Client: The target is a DUF1232 domain-containing protein from Alcanivorax. Its site is a largely hydrophobic surface of helices and loops, bordered by basic residues.

Target sequence: MPVNPFRVEARRRAGRILRSATATRWLVQAVFNRSDRFKARLGDTFADLILLASLLRDWVTGRYRTVPWGTLLTITGALVYFLMPLDAIPDPIVALGLLDDIAVISRTLKLTRTDLDRYQQWRNVQGEAGGENNE

Starting 85-residue minibinder: EKLKDLSPKDMMNLMLYMFEMSIEYSDDDELEKIFESLASSGNEMLKDFHRRFKEARKKGDKAEEKAVIKDFIDYIEEQMEEALQ

Modelled complex:
Amino acid sequence: MPVNPFRVEARRRAGRILRSATATRWLVQAVFNRSDRFKARLGDTFADLILLASLLRDWVTGRYRTVPWGTLLTITGALVYFLMPLDAIPDPIVALGLLDDIAVISRTLKLTRTDLDRYQQWRNVQGEAGGENNE
Amino acid sequence: EKLKDLSPKDMMNLMLYMFEMSIEYSDDDELEKIFESLASSGNEMLKDFHRRFKEARKKGDKAEEKAVIKDFIDYIEEQMEEALQ
């Protein structure tokens, strides 16, 4: 069976930000700069958002590169969701109920669980000297 | 901030990708919840997708189920492009 052309085309278009290290770094920084707002908004789920952003940060800076492209796209899409103003999201998408904050993070974690677990294991080994606290 | 330097179209394409992946990996219960939520929309196109999906499931018509999902995703993509005007 040929690969679904719709997914191939959407995948290619979605990757434009990731192909720019500058754009990707700005996106990651924007998430961290707004962390107080996201913490208030997300409560207990905030740590999961930060985990997603941390993986993308370590990938774009070259520290952790063993991440499938589809995983990077999914994580980046979730981060963009939290950065976009609510009034910029088309009404049909809002009506889906797929875009409430908990659902976006929950589905992202489900889709990326294996890769996130590997990243956390890598990060635990790297963090033994406390070197991650000022990067 | 520098967020304004990111193309709105590129950001929407990422959200669309995430949305499509969510639907693709949804199980039957999750899909049913998604399309059922469209029944209460004020948008006639979304209510039509709800009705088509429900009829396809009742008949066991897997080809029509896939067609409804594709048409729904195409509709969302079109709406995103219009919003970027």

Consultant: All the structures and outcomes here are computed, and none has been tested experimentally. Each mutant is compared with the parent, the best binder so far.

Client: Does E1S/M18I/E20D improve the fit to the target?

Consultant: No, predicted binding is far worse. In the parent, E1 hydrogen-bonds to target N33, M18 in helix 1 covers target G77 and A78, and E20 has no steady partner. The mutant cannot be placed reliably, so its contacts offer no explanation.

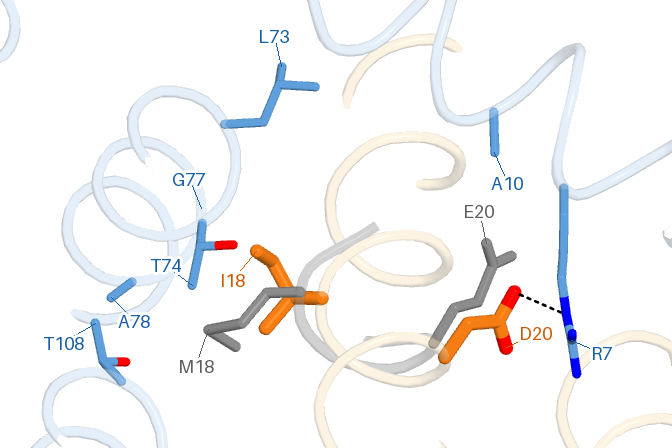
M18I and E20D near target R7, G77 and A78, with old side chains gray, new ones orange and target residues blue. Each close-up shows one of several predicted models, with close polar atoms joined by dashes; some don't hold up in repeat predictions, and the text doesn't count them.

Client: Say what L14A does to the interaction.

Consultant: It tightens the predicted interaction, making this the parent. The helix 1 leucine presses against target A14, I17, L73, T76 and V80; alanine only grazes that patch, and D10 loses its salt bridge to target R16. Less bulk may let the helix settle better.

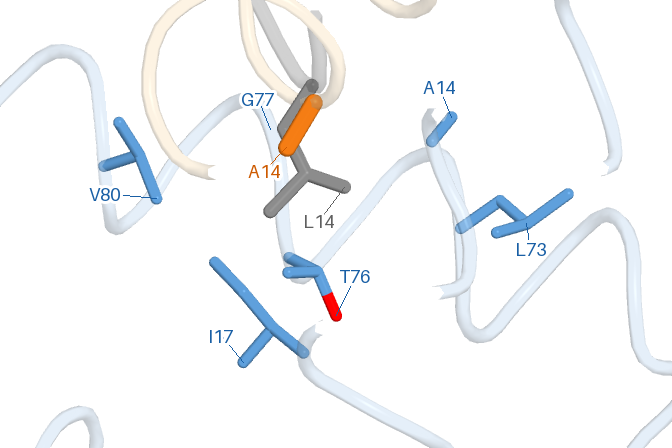
L14A beside target I17, T76 and V80.

Client: What happens with K2R/Y17M/Y75E?

Consultant: Predicted binding deteriorates sharply, with no reliable placement. Parent K2 has no steady contact, but Y17 hydrogen-bonds to target R11 and Y75 rests on target P92. Losing either ring could be responsible.

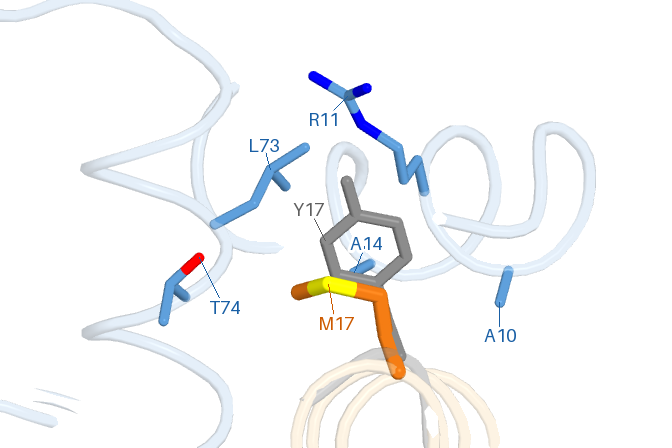
Y17M beside target R11, A14 and L73.

Client: Which binds more tightly, M12Y/M21Q/S22Q or the parent?

Consultant: The mutant is predicted to, and becomes the parent. Along helix 1, Y12 gains contact with target M84 and I89, while Q21 stays marginal. Where serine hardly reaches, Q22 hydrogen-bonds to target R107, T108 and the V104 backbone. Its length plausibly helps, though no mutation is isolated.

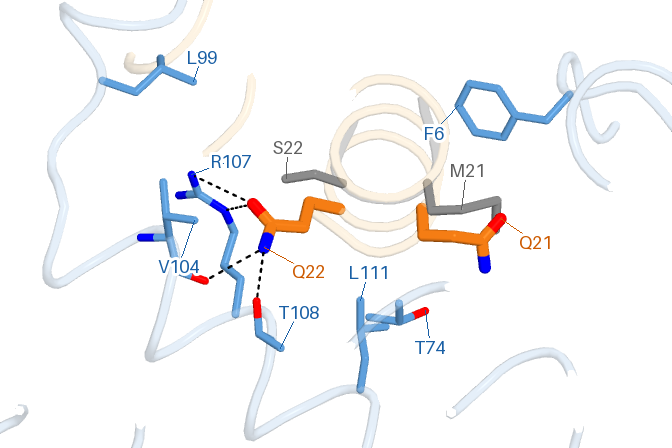
S22Q and M21Q near target V104, R107 and T108.

Client: Is N13Y/S26H/N43L a poorer binder, as my colleague thinks, or not?

Consultant: It is predicted to be poorer. Y13 spreads beyond target R13 onto F6, A10 and A14, loop residue H26 lies against target R107 and K110, and L43 stays peripheral. However, binder Y12, Y17 and F19 lose contacts, so added bulk may unsettle helix 1.

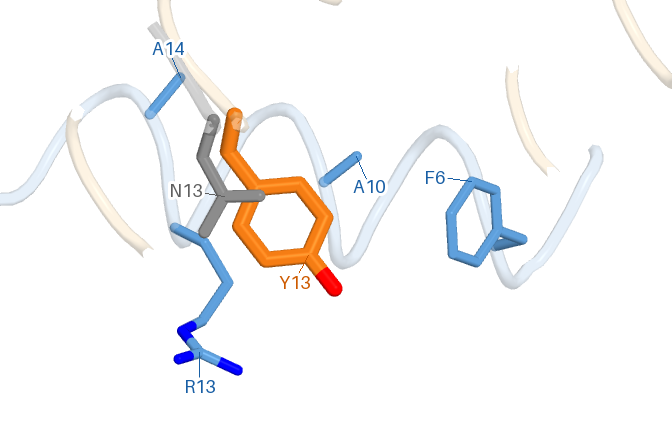
N13Y beside target F6, A10 and R13.

Client: How does K2L/L16A/E20A stack up?

Consultant: Behind the parent in predicted binding. Position 16 loses a light touch on target L96, while L2 and A20 only skim the target. Binder Y12 also leaves target I89, but no cause stands out.

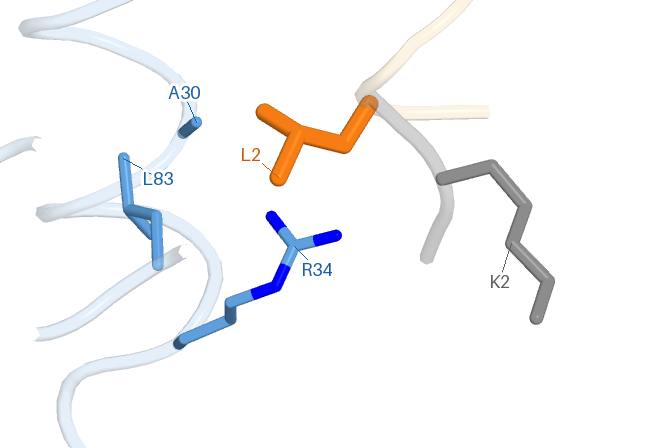
K2L near target A30, R34 and L83.

Client: Does L6I/E24Y/Y25H improve complementarity?

Consultant: Yes, modelled binding improves, and this becomes the parent. Loop residue 6 trades target W26 for I17. Unlike the glutamate, Y24 lies against target R7 and hydrogen-bonds to it, while H25 keeps the contact with target L111. Y24 may help, but the credit cannot be divided.

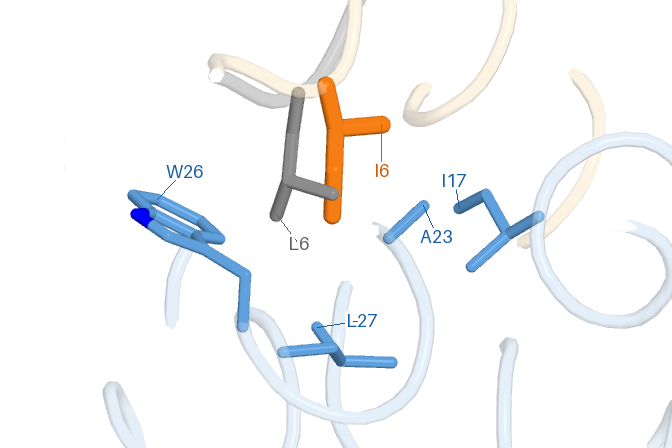
L6I among target I17, A23, W26 and L27.

Client: What does Y17F do to the interaction?

Consultant: It greatly loosens the predicted interaction, although both rings contact target R11, A14 and L73. The missing hydroxyl may have a polar role, as Y17's hydrogen bond in an earlier parent suggests, but the present contacts do not explain so large a drop.

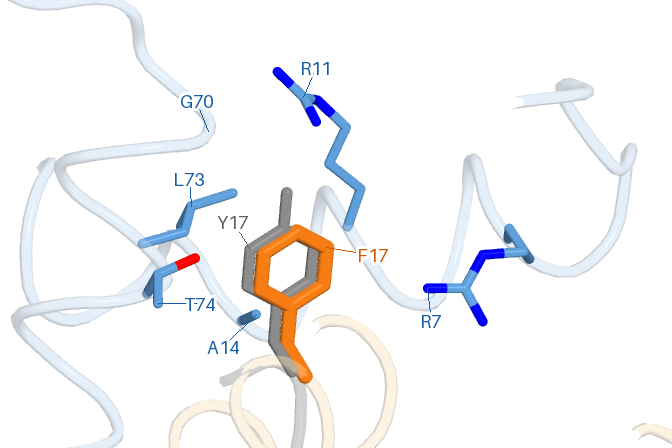
Y17F beside target R11, A14 and L73.

Client: What happens when the binder carries Y17F/F19L/Y75F?

Consultant: Binding is expected to deteriorate. F17 and F75 keep the tyrosines' partners, while L19 retains target L96 but loses L99. Binder M18 sheds contacts too. The hydroxyl at 17 is again a suspect.

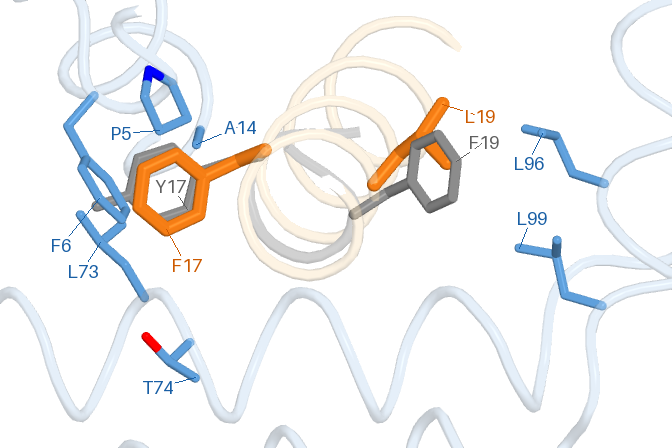
Y17F and F19L near target L73, L96 and L99.

Client: Compare K70D with the parent: which binds more tightly?

Consultant: Neither; the predictions look equivalent, so the parent stays. This helix 4 position goes from no steady contact to brushing target R7, probably too lightly for the opposite charges to matter.

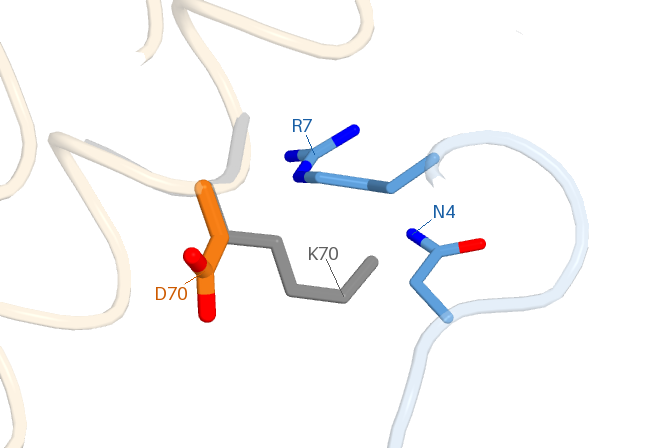
K70D near target N4 and R7.

Client: For M18L, my colleague guesses poorer binding. What is your opinion?

Consultant: Predicted binding is comparable, and the parent keeps methionine. Leucine still covers target T74, G77 and A78 but loses Y81 and V104, suggesting that methionine's extra reach is dispensable here.

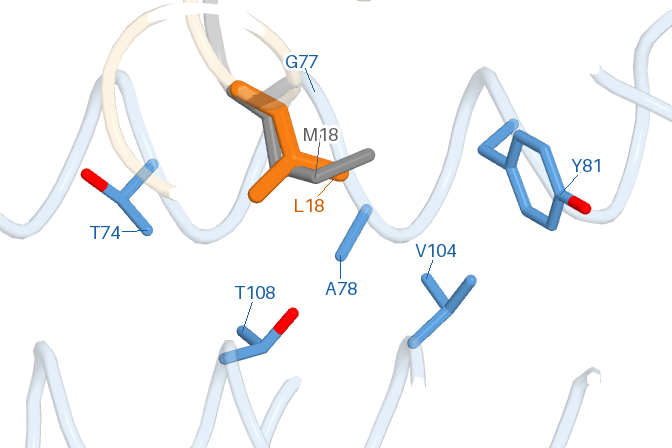
M18L beside target T74, G77, A78 and Y81.

Client: How does M18L/F19L/F72L compare?

Consultant: It falls behind in predicted binding. L18 keeps only target G77 and A78, position 19 swaps target L96 for L98, and L72 picks up that L96. Binder Q22 loses its hydrogen bonds to target V104 and R107, perhaps the price of this repacking.

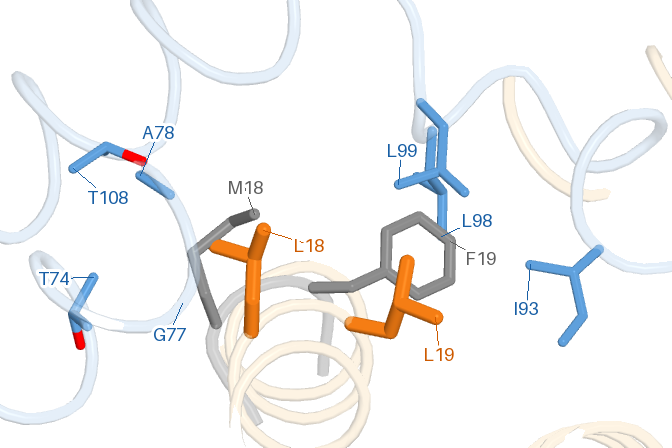
M18L and F19L near target G77, A78, L98 and L99.

Client: Does K4N improve the fit?

Consultant: No, computed binding is about unchanged, and the parent stays. This loop position gives up only a glancing contact with target W26, which apparently contributes little.

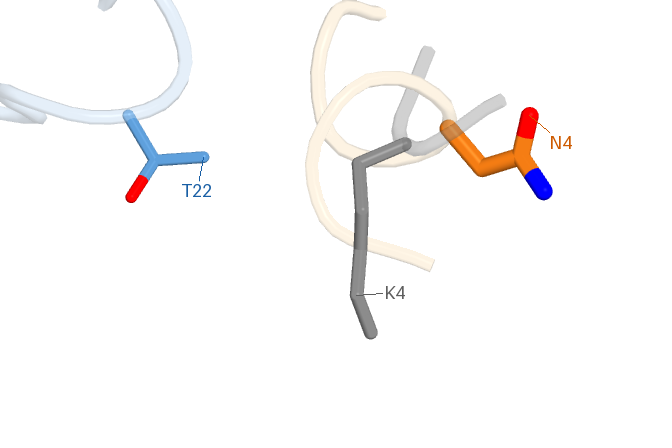
K4N near target T22.

Client: Say what I73V does.

Consultant: Nothing notable; the predicted interaction holds, and the parent is retained. In helix 4, isoleucine has no steady partner and valine just grazes target R7. A new salt bridge from binder E77 to that arginine brings no evident net gain.

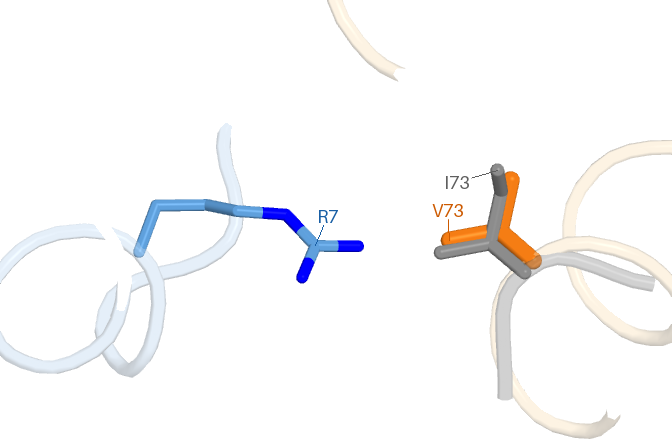
I73V near target R7.

Client: What happens with M15Q/S37Q/L46Q?

Consultant: Predicted binding deteriorates greatly. M15 sits among target Y81, M84 and L96, whereas Q15 meets target V80 and Y81. Positions 37 and 46 lose faint contacts, and binder L38 leaves target A95 and L99. A polar amide probably suits the greasy patch around 15 poorly, though the other mutations may contribute.

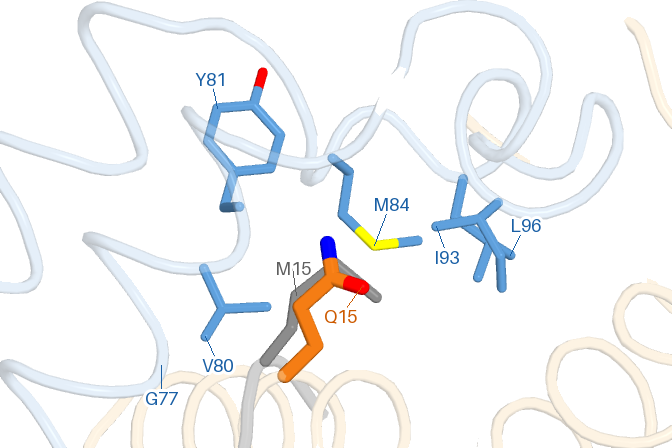
M15Q among target V80, Y81, M84 and L96.

Client: Which binds more tightly, N43D/Y75W/I76K or the parent?

Consultant: The parent, by a wide predicted margin. D43 and W75 lose touch with target P92. Parent I76 nestles against target P92 and I93, while lysine only skims target A95, L96 and G97. This nonpolar stretch may tolerate neither charge nor a larger ring.

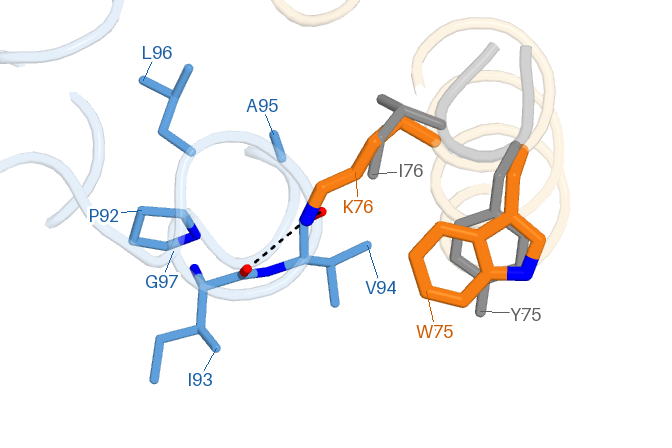
I76K and Y75W near target P92, I93 and L96.

Client: With Y12R/A14N/Y17F, does my colleague's usual guess of poorer binding hold?

Consultant: Yes, predicted binding is far weaker. R12 keeps target M84 but exchanges I89 for P90, and N14 presses on target T76 and G77, which alanine only brushes. F17 keeps its neighbours, yet Y17F alone causes a large drop, so the others need not be at fault.

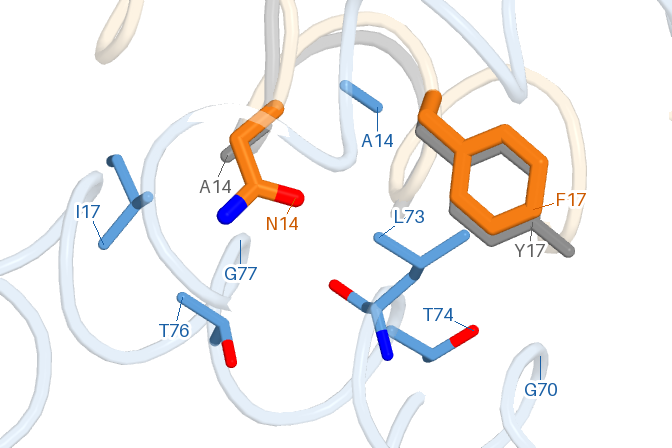
Y17F and A14N near target L73, T76 and G77.

Client: How does M11A/N13D/L38G stack up?

Consultant: Behind the parent in modelled binding. A11 retains little of methionine's contact with target V80 and M84. In helix 2, G38 makes a backbone hydrogen bond to target A95 but lacks leucine's packing against target A95, L96 and L99. D13 gains salt bridges to target R13 and R16, although binder K9 now sits near those like charges. Lost hydrophobic contact plausibly outweighs the gains.

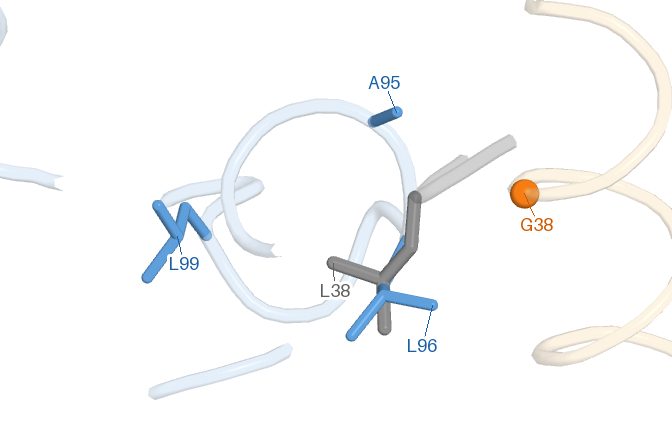
L38G beside target A95, L96 and L99.

Client: Which design is best overall?

Consultant: The one carrying L6I, M12Y, L14A, M21Q, S22Q, E24Y and Y25H. It is predicted to bind far better than the start, with a confidently modelled interface.

Final sequence: EKLKDISPKDMYNAMLYMFEQQIYHSDDDELEKIFESLASSGNEMLKDFHRRFKEARKKGDKAEEKAVIKDFIDYIEEQMEEALQ

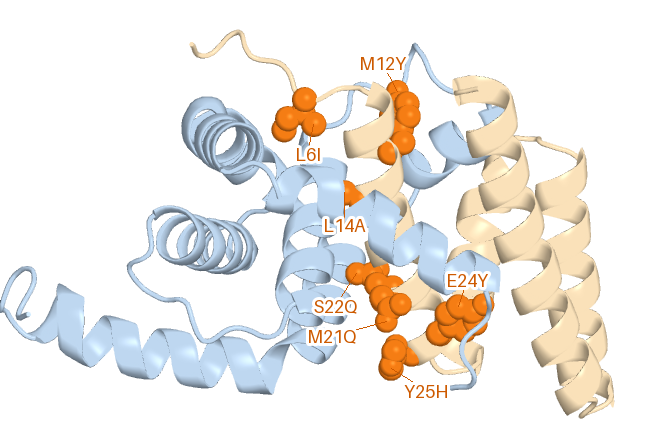
The final complex, with the target pale blue, the binder pale orange and mutated side chains as orange spheres.

Client: What does this target want from a binder?

Consultant: The predictions favor a largely hydrophobic helix 1, with M11, Y12, M15, M18 and F19 covering the surface around target G77, Y81, M84 and L96. Single mutations give the clearest lessons: alanine beats leucine at 14, tyrosine far outdoes phenylalanine at 17, and either methionine or leucine serves at 18.

Grouped mutations suggest keeping L38 against target L96 and L99, and Y75 and I76 against target P92. At the basic borders, they favor long hydrogen-bonding side chains: Q22 for target R107 and T108, and Y24 for target R7.

The predictions discourage polar or charged replacements at 15 and 76, and stripping the side chains at 11 and 38. Extra contacts or peripheral salt bridges alone are no assurance of better predicted binding.